Designing a nanobody against the protein component of ribonuclease P

A tryptophan set in a beta strand is the most distinctive residue of this site on the bacterial ribonuclease P protein component. It belongs to a hydrophobic patch with several arginines around it.

Target sequence: MIWSIRERRTFDELVRRGSRVRTATLWCTCLPLPDSTPPRVAFAIGRAVGSAVVRNRLRRRLRMLISAEQLPPGLYLLGARPPVTKRTFEELRMEVQALCERIRAAQIRAAQIRGVT

Starting nanobody (VHH) sequence: DVQLVESGGGLVQPGGSLRLSCAASGFTDSINVMGWFRQAPGKEREFIGAIFWDEGFTYYAVSEKGRFTISRDNSKNTLYLQMNSLRPEDTAVYYCAARGDGPPEPKREDYDYWGQGTLVTVSS

A model of the two together, with the target as the first chain:
């Protein structure tokens, strides 16, 4: 999923209202949007992680792993810290699973605060 | 080992426009996010907006209201702030800042590198 220039307002809202979760090498800012389907995912993977080839491979792996988690409708900005490149694929898979568990927990807490059932 | 140098400040009339530049040099591979802050006399330093350097995603303070645009030129390691419809309330020292990894945060405490600032005065 790719953010466009015409979505500036949506990205500002994600930053302003989104919940922040992290694992050892991954982080996510997430905002549930029940009327937004499918989930929209963008990646913030900076040059410190590696070359363009390394970063593109990581994005493909993360996109596949995130898709398998079936996140609810919403906006998700996913990023990685440089130590992520030392993960085996299985380690990365488990870390994505843990990240998504934290995302779901954060979304439940946010819904309870807003009074949304 | 990272240096940020702002330029383009000056005196401008209300309703005018000004473009600020921030040249980054040194070990810039550690920079993932660059942003703009400003500080008016007697006030705290205020977040304006930032850009994820490689992805080009921008985000702005709610109070900015669409008058300012952040962009960058990767080949020159330069950040820009285009300011339009300037008002006397925009008079401040404008600072360029940079940080490494992390989710988008509008807090000055999350920025590791700072320029010395460039003064913008909006007056008749």
């Amino acid at each position: 999923m790719i953010w466009s220039i015409r979505e500036r307002r949506t990205f500002d809202e994600l930053v302003r209202r989104g919940s922040r979760v992290r694992t050892a090498t991954l982080w996510c800012t997430c905002l549930p949007l029940p009327d937004s389907t499918p989930p929209r995912v963008a990646f913030a993977i900076g040059r410190a992680v590696g070359s363009a080839v390394v970063r593109n491979r990581l994005r493909r792996r993360l996109r596949m792993l995130i898709s398998a988690e079936q996140l609810p409708p919403g906006l998700y900005l996913l990023g990685a810290r440089p130590p992520v490149t030392k993960r085996t694929f299985e380690e990365l898979r488990m870390e994505v699973q843990a990240l998504c568990e934290r995302i779901r927990a954060a979304q439940i807490r946010a819904a309870q605060i807003r009074g949304v059932t | 080992d990272v240096q940020l140098v702002e330029s383009g400040g000056g005196l401008v009339q209300p309703g005018g426009s000004l473009r600020l530049s921030c040249a980054a040099s040194g070990f810039t591979d550690s920079i993932n996010v660059m942003g703009w802050f400003r500080q008016a006399p007697g006030k705290e330093r205020e977040f304006i907006g930032a850009i994820f350097w490689d992805e080009g995603f921008t985000y702005y303070a709610v109070s900015e209201k669409g008058r300012f645009t952040i962009s960058r030129d990767n080949s020159k390691n330069t950040l820009y702030l285009q300011m339009n419809s300037l008002r006397p309330e925009d008079t401040a020292v404008y600072y360029c800042a940079a940080r490494g990894d992390g989710p988008p945060e509008p807090k000055r405490e999350d920025y590791d590198y700072w320029g010395q600032g460039t003064l913008v005065t909006v007056s008749s």

All structures and binding outcomes here are computed predictions, not measurements. Numbering runs sequentially along each chain and follows no antibody scheme.

The tryptophan is target W27, and F11, V15, A42, A44 and L77 fill out the patch. The starting binder covers it with F52, F57 and Y59 from CDR2 and with P103 and P104 from CDR3. Binder D54, E55, E64 and E105 form salt bridges with target R47, R59, R8 and R20, respectively. Each step makes one replacement in the binder and is compared with the baseline, the best design so far.

1. N32W, in CDR1, is predicted to impair binding severely. The asparagine only grazes target G46, R47 and A48, and with tryptophan the binder cannot be placed reliably. There is probably too little room for an indole beside this loop, and N32 stays.

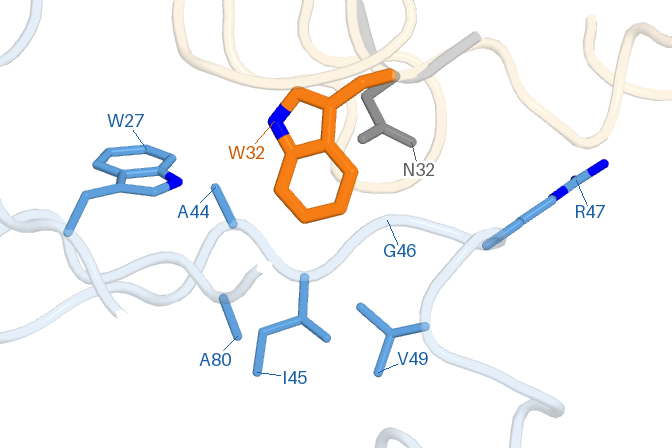
N32W laid onto the baseline pose, with the old side chain gray, the new one orange and target residues, including G46 and R47, blue. Each close-up shows one of several predicted models, with close polar atoms joined by dashes; only those that persist from model to model count as bonds in the text.

2. F57L, in CDR2, impairs predicted binding and is set aside. The phenylalanine rests against target W3, F11, A42 and L77, whereas the leucine variant has no dependable pose. In this baseline, the smaller side chain may be unable to span those hydrophobic partners.

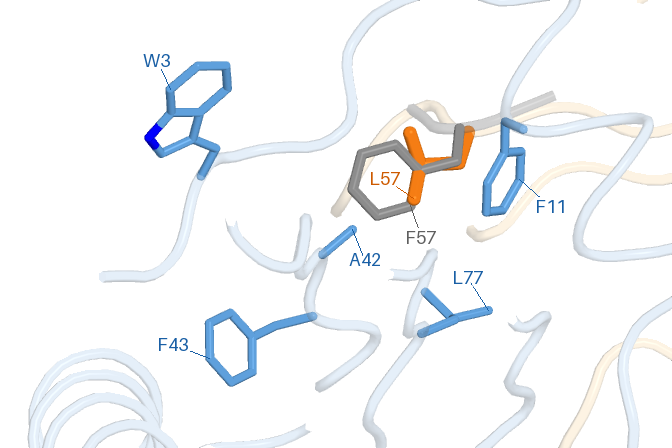
F57L with target W3, F11, A42 and L77.

3. With Y59S, also in CDR2, binding is expected to be greatly impaired. The tyrosine covers F11 and V15 on a target helix, and the complex becomes uncertain without it. Serine keeps a hydroxyl but gives up the ring, which likely leaves that nonpolar surface uncovered.

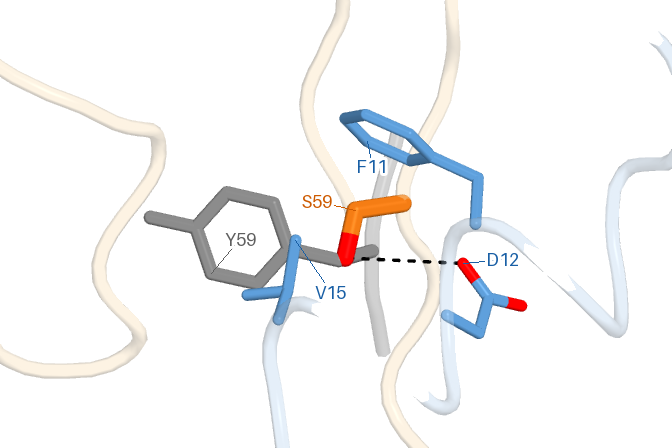
Y59S beside target F11, D12 and V15.

4. P103Y, in CDR3, is predicted to impair binding. Proline lies against target W27, a common pairing of its compact ring with an aromatic face. The tyrosine variant yields no trustworthy arrangement, so added bulk and a looser backbone both remain possible causes.

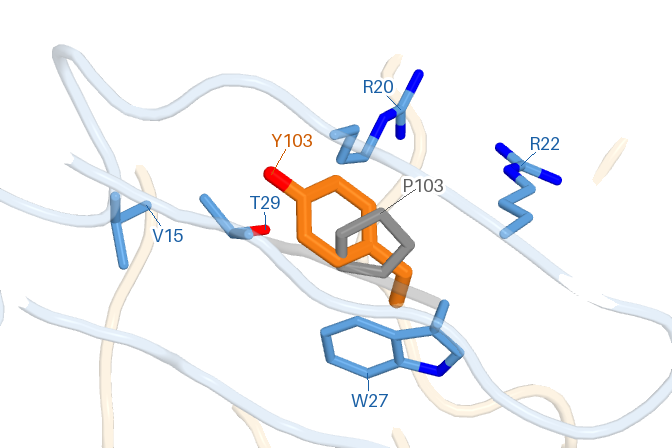
P103Y near target R20, R22, W27 and T29.

5. P103F also impairs modelled binding. The proline's contact with target W27 again gives way to an uncertain pose. Since phenylalanine has no hydroxyl, that group alone is unlikely to explain the result with tyrosine.

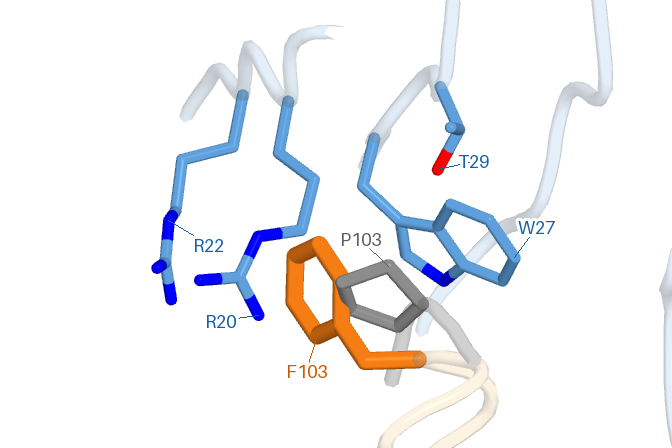
P103F with target R20, R22, W27 and T29.

6. Y59R brings a large impairment in predicted binding. Where tyrosine meets target F11 and V15, arginine leaves the binder without a settled position. It could in principle pair with target D12, but this result and the one for serine suggest that the ring's hydrophobic cover matters more. Y59 stays.

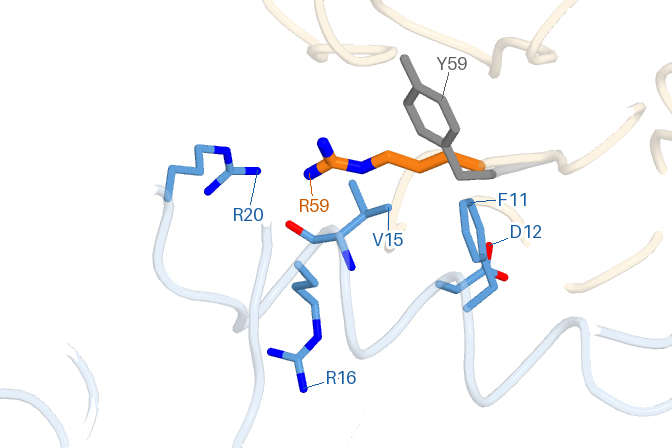
Y59R laid onto the baseline pose, near target F11, D12, V15 and R16.

7. P103V is computed to impair binding. Valine is close to proline in size, yet no reliable pose emerges to replace the contact with target W27. Bulk alone therefore seems an insufficient explanation: tyrosine, phenylalanine and valine all lack the ring that restrains the backbone. P103 is retained.

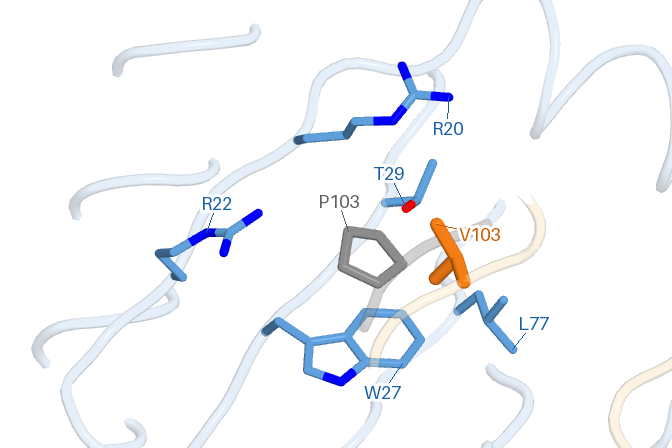
P103V overlaid on the baseline pose, with target R20, W27 and L77.

8. P106T, in CDR3, is predicted to improve binding and enters the baseline. This proline has no steady partner, and threonine only brushes target V15. Elsewhere, binder F57, V62 and E105 lose their packing against target W3, R16 and R20, respectively. The contacts do not explain the gain, though a freer backbone may let the loop settle better.

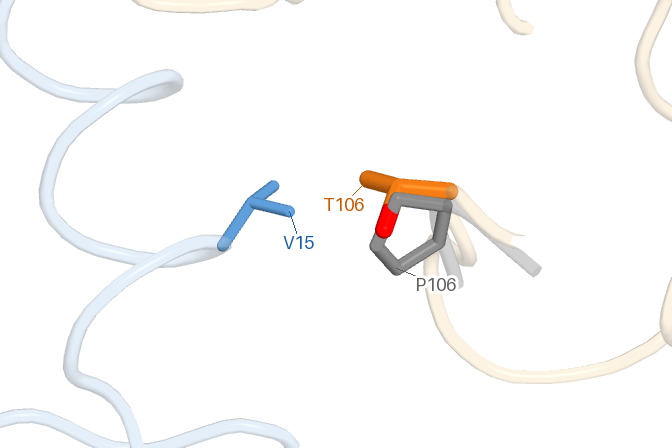
P106T beside target V15.

9. F57G sharply impairs predicted binding. In the baseline, the ring contacts target F11, A42 and L77. Glycine removes the side chain altogether, and the binder's placement becomes doubtful. A gap over the hydrophobic patch and a more flexible CDR2 are both plausible costs, and F57 remains.

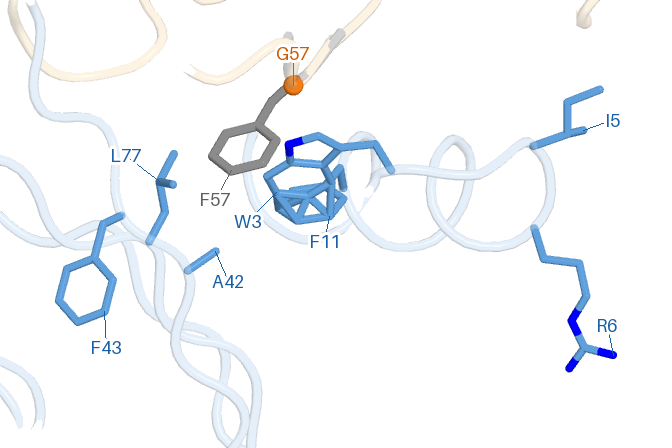
F57G among target I5, F11, A42 and L77.

10. Modelled binding improves with D101E, in CDR3, which is carried forward. In the baseline, aspartate only skims target A80, R81 and P82. Glutamate settles against R81, and binder V62 regains its contact with target R16. The extra methylene presumably brings the same negative charge within better reach of the arginine.

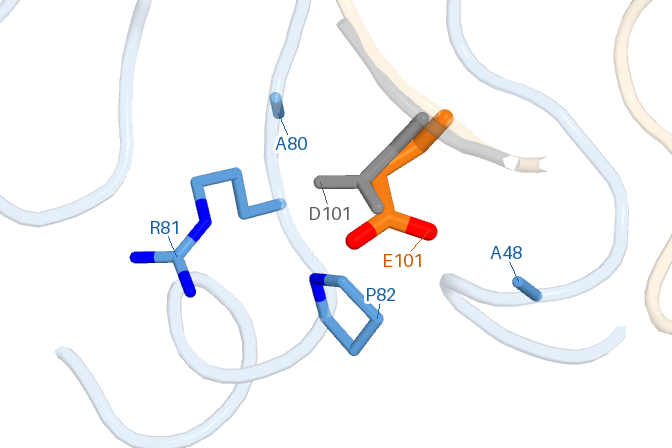
D101E with target A80, R81 and P82.

11. P104Y, in CDR3, is expected to impair binding heavily. This proline nestles among target V15, W27 and L77, while its backbone hydrogen-bonds to target R20. The variant has no credible pose, probably because a large aromatic side chain crowds the space and alters the turn of the loop.

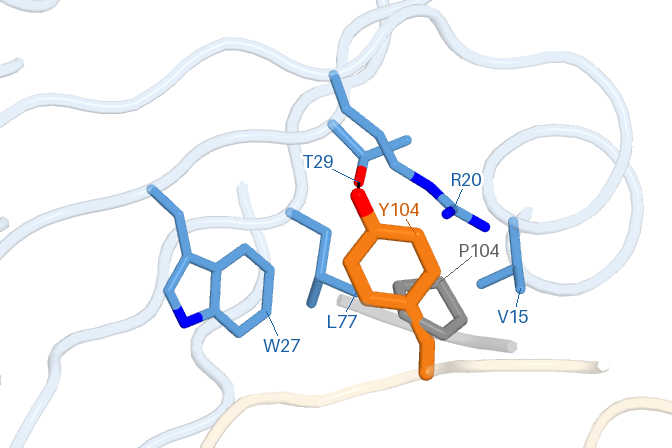
P104Y among target V15, R20, W27 and L77.

12. P104I likewise causes a severe predicted impairment. Isoleucine is chemically suited to target V15, W27 and L77, but the proline's contacts give way to an unresolved complex. Hydrophobicity apparently cannot substitute for proline's shape and backbone geometry, so P104 is kept.

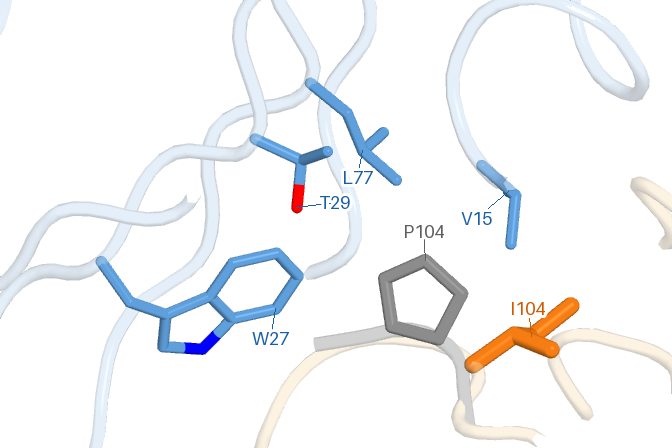
P104I with target V15, W27, T29 and L77.

13. F52L, in CDR2, is predicted to improve binding and joins the baseline. Phenylalanine touches target W27, A44 and L77, while leucine keeps only A44 and L77. Binder T28 gains a backbone hydrogen bond to target R47, binder Y59 now meets target D12, and binder F57 leaves target L77. The smaller side chain may allow neighbouring parts of the binder to seat more closely.

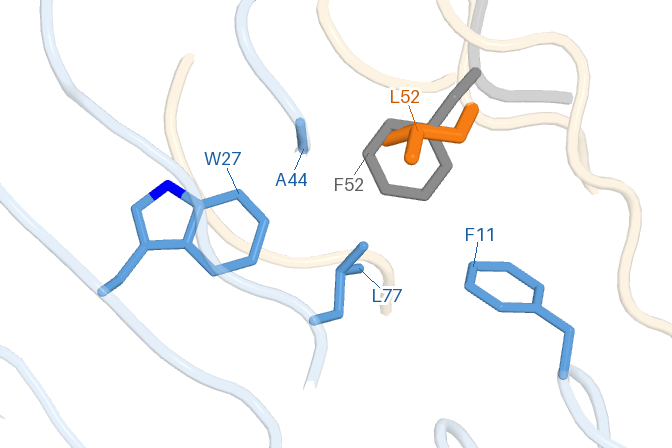
F52L near target F11, W27, A44 and L77.

14. E55A, in CDR2, leaves predicted binding about the same and is not adopted. Glutamate lies against target A44 and hydrogen-bonds to the backbone of target I45, whereas alanine makes only glancing contact with target F43. The hydrogen bond may do little more than repay the cost of stripping water from a carboxylate.

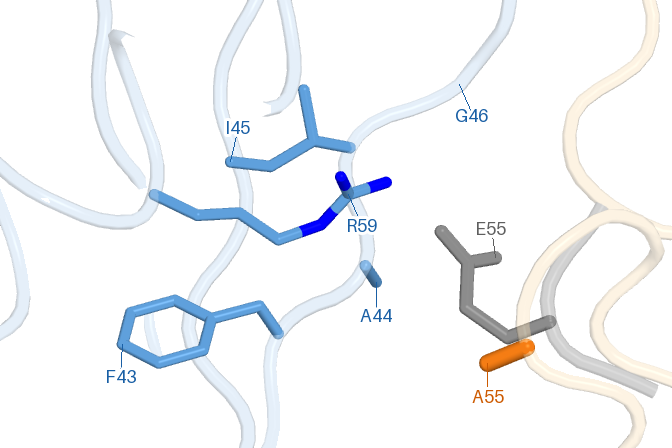
E55A beside target F43, A44, I45 and R59.

15. T58E, in CDR2, makes little difference to computed binding, so the baseline stands. Threonine has marginal contact with target F11 and D12, and glutamate forms a salt bridge with target R8. Water competes well for surface charges, which may be why this new pair brings no clear benefit.

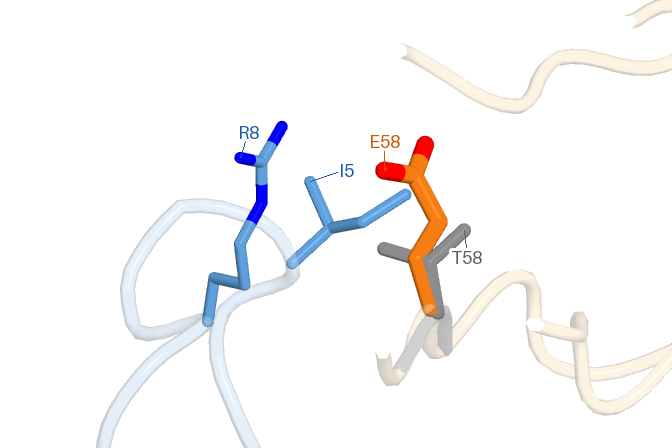
T58E with target I5 and R8.

16. F57L, now made alongside L52, E101 and T106, leaves modelled binding essentially unchanged and is not carried forward. Phenylalanine contacts target F11 and A42, and leucine contacts I5 and F11. Unlike in step 2, the ring no longer engages target W3 or L77, so there may be less to lose. The effect of a replacement depends on its surroundings.

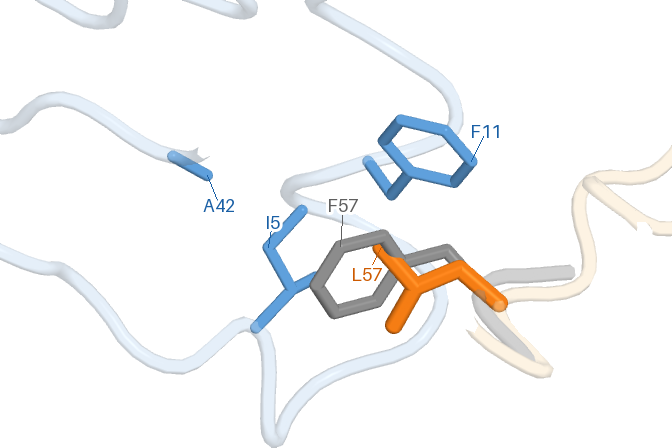
F57L near target I5, F11 and A42.

17. L52Y is predicted to impair binding, and leucine stays. Both side chains meet target A44 and L77, and binder F57 and P103 gain contacts with target L77 and R20, respectively. However, target R47 loses its hydrogen bond with binder T28 and its salt bridge with binder D29, and binder D54 parts from target G46. As with phenylalanine, an aromatic ring here may hold the binder slightly away from that loop.

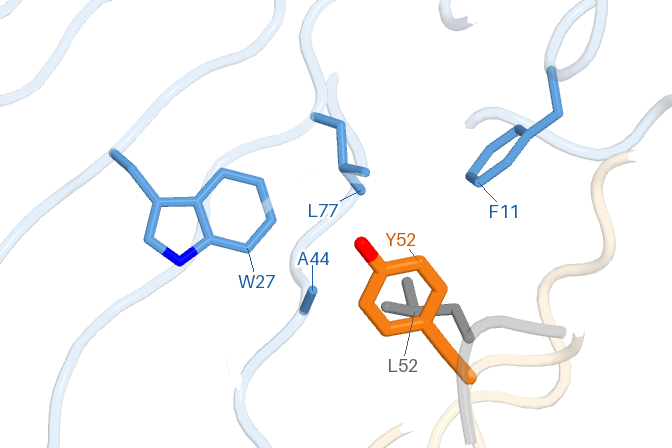
L52Y with target F11, W27, A44 and L77.

The best design overall carries F52L, D101E and P106T, and its predicted binding is far better than that of the start, with a confidently modelled interface.

Final sequence: DVQLVESGGGLVQPGGSLRLSCAASGFTDSINVMGWFRQAPGKEREFIGAILWDEGFTYYAVSEKGRFTISRDNSKNTLYLQMNSLRPEDTAVYYCAARGEGPPETKREDYDYWGQGTLVTVSS

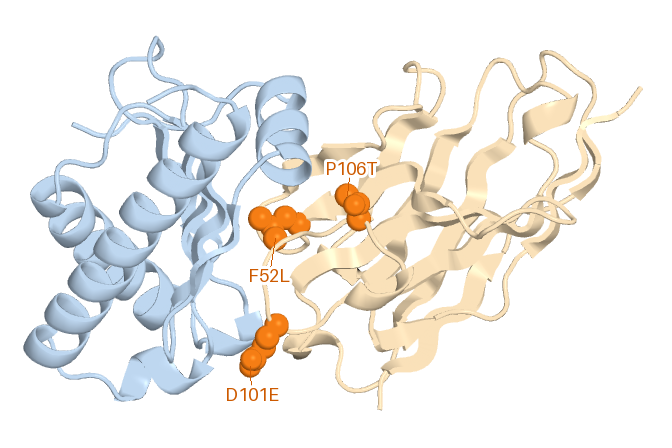
The whole final complex, with the target pale blue, the binder pale orange and the side chains changed by F52L, D101E and P106T as orange spheres.

Against this target, the predictions favor closely fitted hydrophobic side chains bordered by acidic ones. In CDR2, they favor tyrosine at 59 over target F11 and V15, and leucine ahead of an aromatic ring at 52, against target A44 and L77. Position 57 needs a substantial hydrophobic side chain, with leucine matching phenylalanine only in the later baseline. In CDR3, they favor prolines at 103 and 104 against target W27, threonine over proline at 106, and glutamate over aspartate at 101, facing target R81.

Around the patch, binder T28, D29 and D54 hold target R47, binder E105 pairs with target R20, and framework Y60 and V62 meet the helix bearing target R8 and R16, although no step tests these positions directly. The glutamate at binder 55 appears dispensable, and adding one at 58 gains nothing clear. The predictions argue against tryptophan at 32, glycine at 57, loss of the ring at 59, and replacement of either proline that faces target W27.